# Minibinder design against an Asgard polymerase beta nucleotidyltransferase domain-containing protein

This site on an Asgard group polymerase beta nucleotidyltransferase domain-containing protein posed a problem of mixed chemistry. Aromatic and aliphatic side chains lay among acids and bases, so a binder had to cover greasy surface without burying unpaired charges. All structures were modeled, and every binding effect below is a prediction drawn from them.

Target: MERKLLERLKKDFSKLAKDPEVLAILLYGSHARGEASSRSDIDICIVAPKTKDQVELLRKAWREVGGKYDLWLFEELPLYIQAEIIDTHKVVYCKDLPELFEYFYPYRKRIAEFRYRQKMALGDGLDS

The starting 63-residue binder, with two helices at the interface: QERELRRRYEGLRRRTRRIVDRLDFLYFNGGSPAERKELEELAAEFKEIMKLIRDVFLEIIDR

Structure prediction before any mutation:
């Protein structure tokens, strides 16, 4: 199921993948975790950190795929959703995997800082 | 139509941006029942706004 979905997504996003502003197109959420039902939303994250015009980017994307998928811009998402994407995504398209990993690095640092604080707040039971 | 799209998008995006910091704060720091309820409500609002954004684009793309 997931592999057929990923093949379909690669075809459906083939034109957007040619946009030089697009670094990656990622599947995340329940479908990427293998937890989806047939009625689950299909969540797609577009990673385009250098875009000059979000409206044109999203217009291209929705024109290509219509209402089939929920489309999200990585930089407009809350950090905790960005964390889920970084941890669980499947790659529909990536221009350059090393560049994507470099782009994610400052986010991973910030997520780690928040998780450490959260762990300290919950894990103080080690002191009792 | 172009100007309308941009105006509606920017307004909706501004709404999401106003709640993003609070969402993250509640997710990483909140633990009380009231904070968990607020997190659920804001997360639902964020998702609802994202659906409104999609609807705006699909409505206008039909040209």
């Amino acid at each position: 199921m997931e592999r057929k979905l990923l093949e379909r997504l690669k075809k459906d996003f083939s034109k957007l993948a040619k946009d030089p502003e697009v670094l990656a197109i990622l599947l995340y959420g329940s479908h990427a975790r293998g937890e989806a039902s047939s009625r689950s939303d299909i969540d797609i994250c577009i990673v385009a950190p250098k875009t000059k015009d979000q409206v044109e980017l999203l217009r291209k994307a929705w024109r290509e795929v219509g209402g089939k998928y929920d489309l999200w811009l990585f930089e407009e998402l809350p950090l905790y959703i960005q964390a889920e994407i970084i941890d669980t995504h499947k790659v529909v398209y990536c221009k350059d995997l090393p560049e994507l990993f470099e782009y994610f690095y400052p986010y991973r640092k910030r997520i780690a800082e928040f998780r450490y604080r959260q762990k300290m707040a919950l894990g103080d039971g080690l002191d009792s | 139509q172009e100007r309308e799209l941009r105006r509606r998008y920017e307004g909706l995006r501004r709404r999401t941006r106003r709640i993003v910091d609070r969402l993250d704060f509640l997710y990483f720091n909140g633990g009380s029942p009231a904070e968990r309820k607020e997190l659920e409500e804001l997360a639902a609002e964020f998702k609802e706004i994202m659906k409104l954004i999609r609807d705006v684009f699909l409505e206008i793309i039909d040209r």

Mutations always refer to the binder, and target residues are labeled as such. Each design was made from the working design, the best so far, and compared with it.

Design 1. For R6W, R13Q, V20L and Y27Q, the prediction was a large loss of affinity. No reliable pose emerged. R6 had formed salt bridges with target D53 and E56, and R13 with target E76, while V20 and Y27 had rested on target P78 and Y80. Removing two positive charges from beside these acids may have been costly.

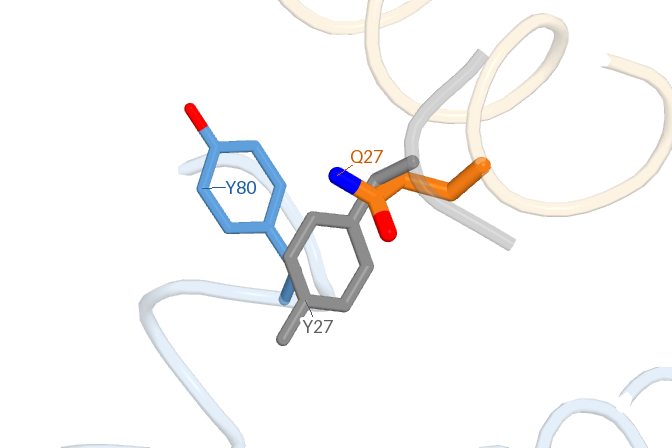
Y27Q near target Y80, overlaid on the earlier pose, with the old side chain gray, the new one orange and target residues blue. Each close-up shows one of several predicted models, with close polar atoms joined by dashes; the text follows the consensus of the predictions, so the two can differ.

Design 2. With Y9V, D24F, F46L and M50F, the complex was expected to form far less readily. The model could not place the binder with confidence. Y9 had hydrogen-bonded to target Q54, and D24 to the backbone of target L79 and Y80, bonds that valine and phenylalanine side chains cannot make. F46 and M50 had both covered target W72.

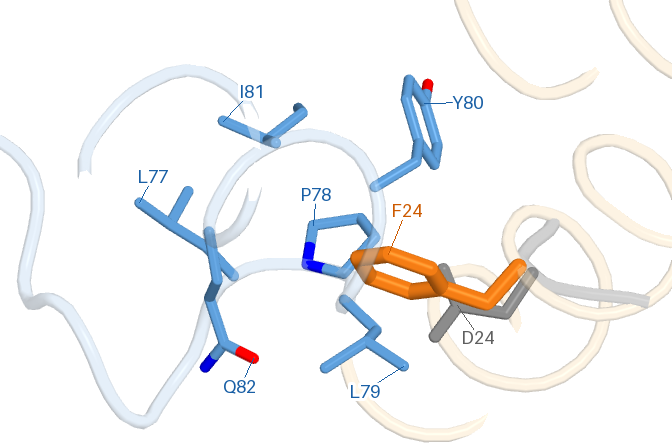
D24F beside target P78, L79 and Y80, overlaid on the earlier pose.

Design 3. Checked in silico, D24Y with I61K looked like a major downgrade. The pose was again uncertain. Tyrosine may have been too bulky for D24's place against the target backbone, and lysine put a positive charge where I61 had touched target W62 and R63.

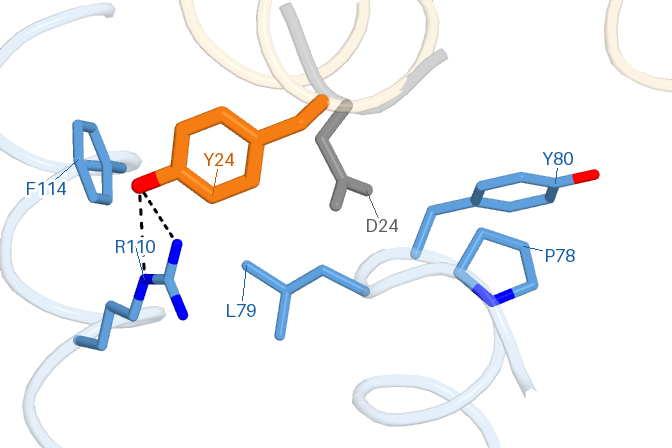
D24Y with target P78, L79 and Y80.

Design 4. In simulations, the E2Q, R13K, F28L and M50Q variant was predicted to bind about as favorably as the working design, and it was not adopted. Q2 replaced a repulsion from target E56 with a hydrogen bond but gave up the salt bridge to target R59. K13 still paired with target E76, Q50 stayed on target W72, and L28 lost target Y80. Gains and losses may have canceled.

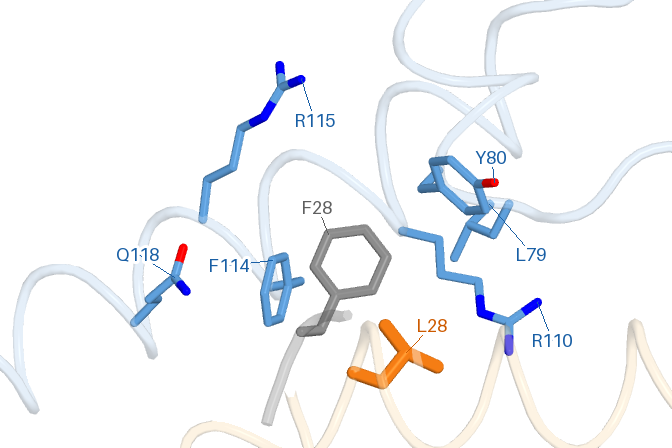
F28L with target L79, Y80 and F114.

Design 5. The modeled complex suggested that R6E, Y27F, F28L and M50Q loosened binding. E6 lost the salt bridges to target D53 and E56, and nearby Y9 let go of target Q54. F27 still lay on target Y80. Since the other two mutations had been tolerated in design 4, R6E and Y27F were the likelier causes.

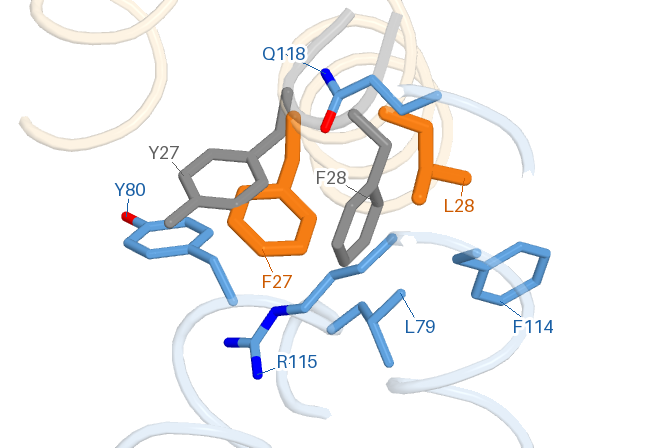
F28L and Y27F with target L79, Y80 and F114.

Design 6. For R6E with D24T, the predicted outcome was lower affinity. E6 faced target D53 with a like charge, where arginine had been attracted to it. T24 kept the hydrogen bond to the backbone of target L79 but lost the one to target Y80. Either change could have contributed.

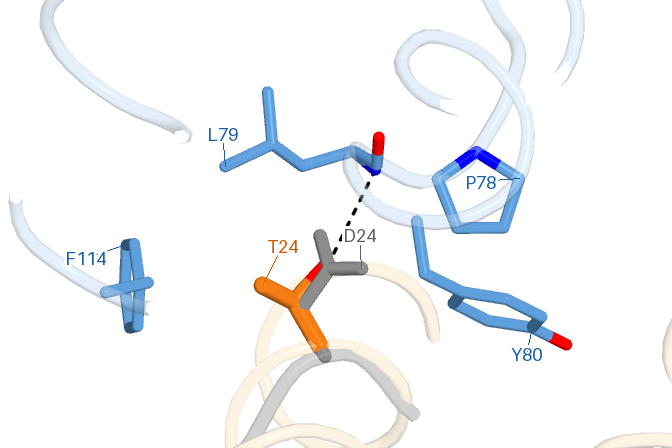
D24T with target P78, L79, Y80 and F114.

Design 7. With N29Y and M50Q, the complex was expected to form more readily. N29 had made no lasting contact, whereas Y29 lay against target F114, R117 and Q118. Q50 stayed on target W72 and hydrogen-bonded to the backbone of target L71. The wider contact from the aromatic ring plausibly helped, though neither mutation was tested alone. Both entered the working design.

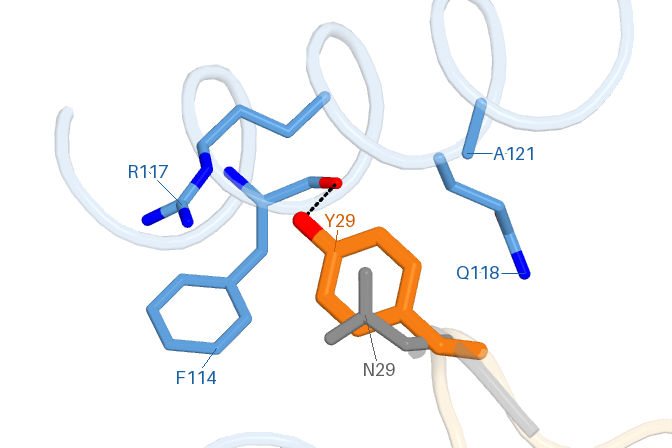
N29Y with target F114, R117 and Q118.

Design 8. L23A with K47D looked like a steep downgrade in silico. Alanine gave up L23's contact with target P78. K47 had formed a salt bridge with target D41, while D47 found no stable partner, as might be expected of an acid near other acids.

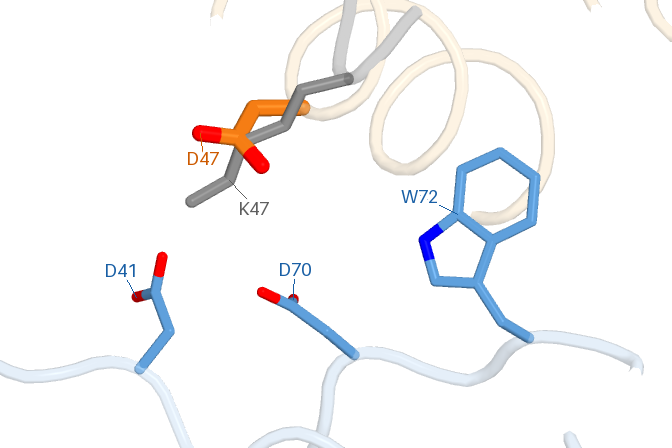
K47D with target D41, D70 and W72.

Design 9. The V20I, Q50Y, F57Q and I60S variant was computed to bind far less favorably. F57 had spanned target V55, L58, R59 and W62, but Q57 reached only target L58 and W62. I20 and Y50 largely preserved their contacts, and S60 gained a hydrogen bond to target R59. Losing the ring's nonpolar coverage seemed the likeliest cause.

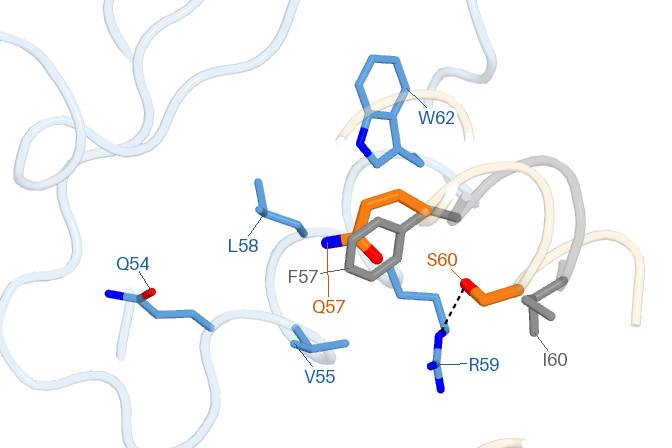
F57Q and I60S with target V55, L58, R59 and W62.

Design 10. Modeling suggested that R17Q, F28Y, A43T and F57M loosened binding greatly. Q17 lost the salt bridge to target E76, and M57, although nonpolar, lost target V55 and R59. Contacts at binder positions 28 and 43 were unchanged, which pointed toward the other two mutations.

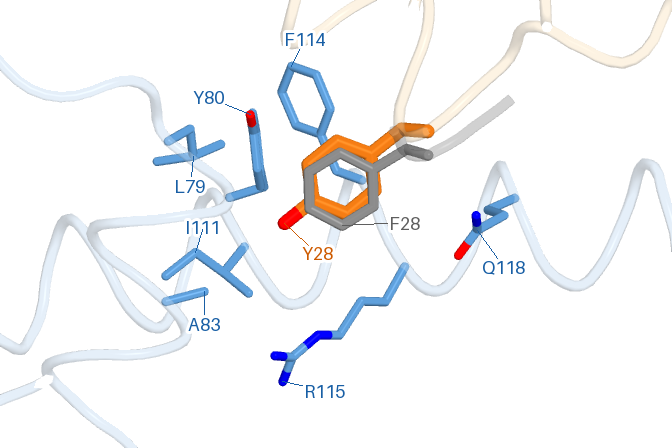
F28Y with target L79, Y80, F114 and Q118.

Design 11. For R6N with R54L, the prediction was a large drop in affinity. N6 only grazed target V55 and no longer paired with target D53 or E56. L54 still touched target W62 but could not form a salt bridge with target D70. New bridges from K47 to target D43 and D70 apparently did not compensate.

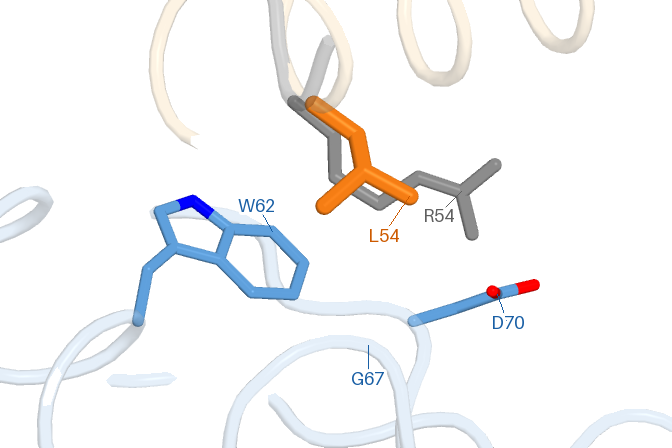
R54L with target W62, G67 and D70.

Design 12. With E2F and F46P, the complex was expected to form much less readily. F2 touched target R59 but lost the salt bridge. F46 had covered target W72, L77 and P78, whereas proline only brushed target W72 and may also have distorted the binder's second helix.

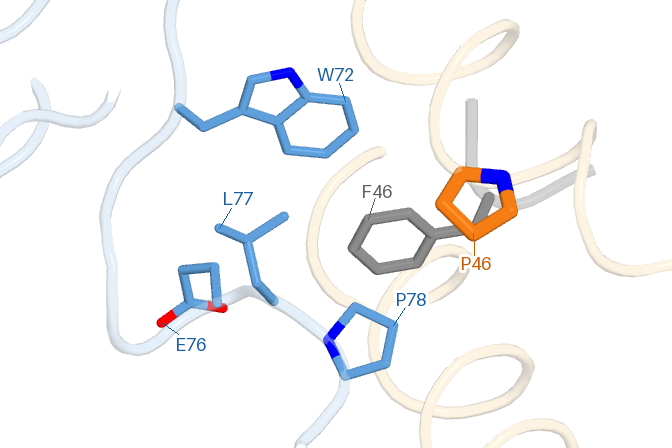
F46P with target W72, L77 and P78.

Design 13. Checked in silico, R6V, F28L, Y29E and F46Y looked like a downgrade. The binder shifted on the target. V6 lost arginine's salt bridges, L28 left target Y80 and F114, and Y46 moved off target W72 and L77. E29 traded tyrosine's broad contact for a salt bridge to target R117. The shift made individual effects hard to separate.

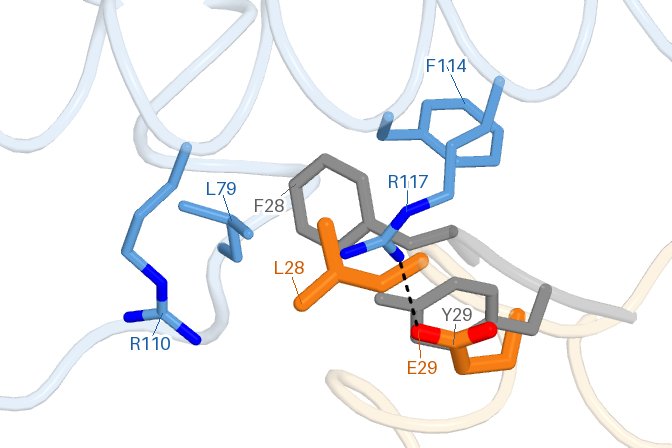
F28L and Y29E with target L79, F114 and R117, the old binder overlaid on the new pose.

Design 14. In simulations, the L5I, R13N, F28Y and L58R variant was predicted to bind much less favorably. I5 drew back from target V55, and R58 lost leucine's hold on target W62 and G66. N13 hydrogen-bonded to target E76, and Y28 kept its contacts. Weaker nonpolar packing on both binder helices may explain the result.

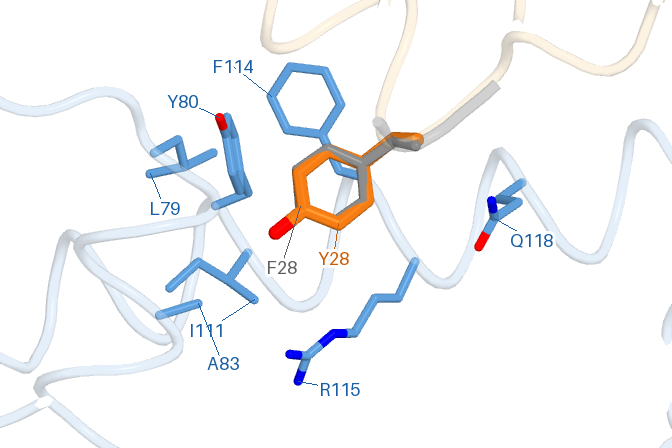
F28Y with target Y80, F114 and Q118.

Design 15. The modeled complex suggested that F46L with F57Y loosened binding sharply. L46 lost target L77. Y57 kept all of phenylalanine's partners and hydrogen-bonded to the backbone of target V55, while L5 lost target V55 and Y9 its hydrogen bond to target Q54. These modest changes did not fully explain so large an effect.

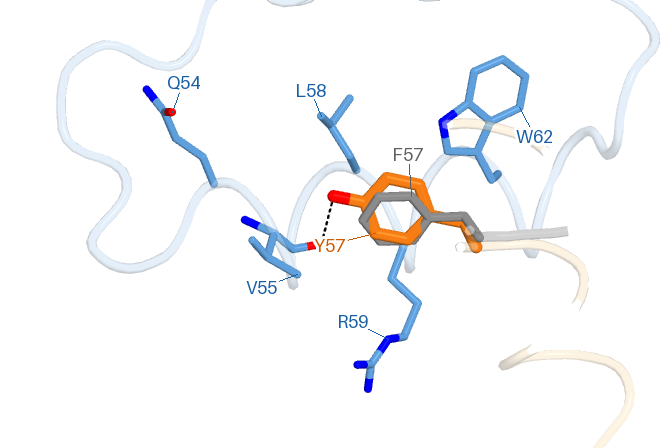
F57Y with target V55, L58, R59 and W62.

Design 16. For R13P with I61K, the predicted outcome was much lower affinity. P13 lost target E76 and probably strained the binder's first helix. K61 left target W62 and only skimmed target R59 and R63, whose charges would tend to repel it.

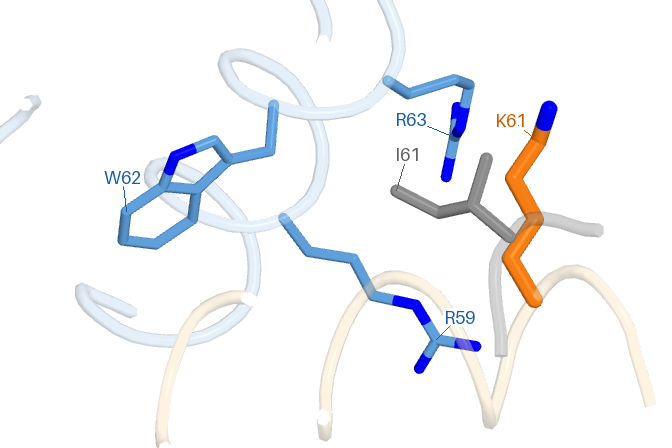
I61K with target R59, W62 and R63.

Design 17. With Y9R and F57N, the complex was expected to form far less readily. No dependable pose was found. Both aromatic rings had covered target V55 and L58, a nonpolar patch that charged or small polar side chains probably suited poorly.

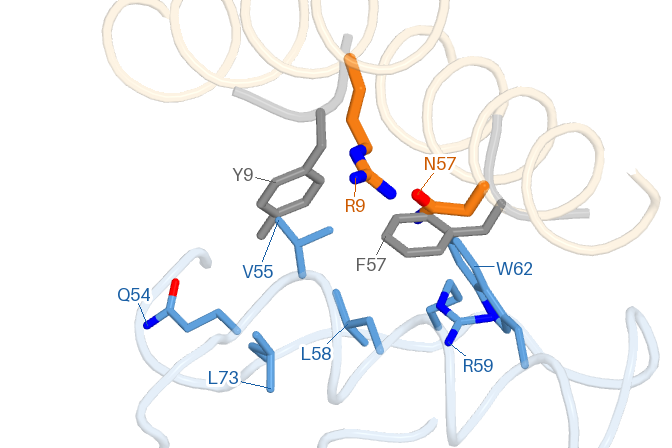
F57N and Y9R with target Q54, V55, L58 and W62.

Design 18. R6M, A43L, F57Y and L58Q looked like a severe downgrade in silico. The binder's placement was uncertain. Methionine could not replace R6's salt bridges, and two nonpolar partners of target W62 became more polar. A43 had only grazed target Y80.

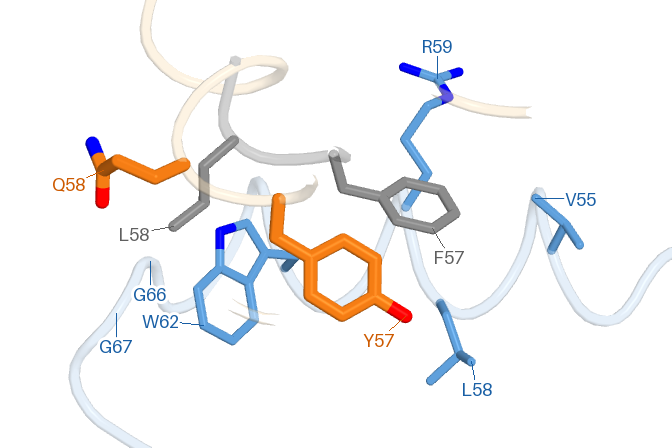
F57Y and L58Q with target V55, R59, W62 and G66.

Design 19. In simulations, the Y27T, F28E, L39F and R54K variant was predicted to bind more favorably than the working design. T27 and E28 left target Y80, but F39 settled against it, where leucine had hardly reached. T27 touched target F114, and E28 kept that contact while adding a salt bridge to target R110. K54 retained the bridge to target D70 and added hydrogen bonds to the backbone of target G67 and Y69. The mutations may have complemented one another, and all four were kept.

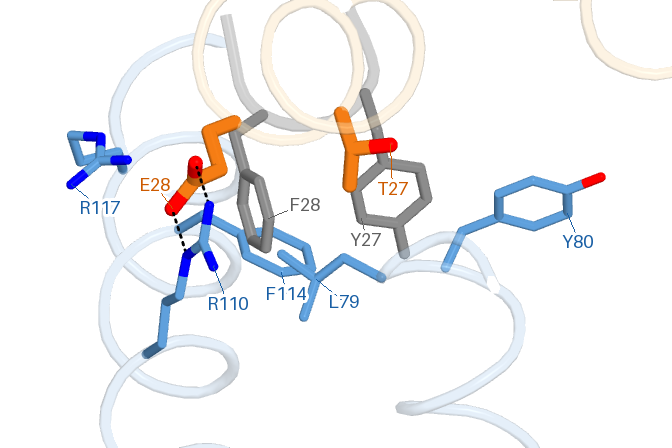
F28E and Y27T with target Y80, R110 and F114, the old binder overlaid on the new pose.

Design 19 was the best overall, with a confidently modeled interface and better predicted binding than the start. It carried Y27T, F28E, N29Y, L39F, M50Q and R54K.

Final sequence: QERELRRRYEGLRRRTRRIVDRLDFLTEYGGSPAERKEFEELAAEFKEIQKLIKDVFLEIIDR

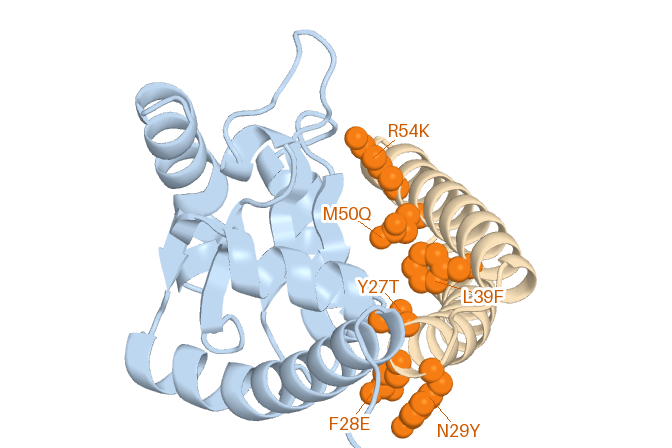
The final complex, with the target pale blue, the binder pale orange and side chains that differ from the start as orange spheres.

Because mutations always came in groups, preferences at single positions remained inferences. The predictions favored nonpolar cover on target V55, L58 and W62, supplied by binder L5, Y9, F57, L58 and I61. They also favored V20, L23 and F46 around target L77 and P78, and aromatic rings at binder positions 39 and 29 against target Y80 and R117.

Among polar contacts, they favored basic side chains at binder positions 6, 17 and 54, facing target D53, E76 and D70. Aspartate at binder position 24 suited the backbone of target L79, and glutamine at 50 fitted beside target W72. Glutamate at 28 paired with target R110 in a design where F39 covered target Y80.

The predictions disfavored designs that replaced binder R6, F46 or F57, even when the replacement for phenylalanine was tyrosine. They also went against bulky rings at binder position 24, an acid at 47, polar or charged residues at 58 and 61, and proline within either helix.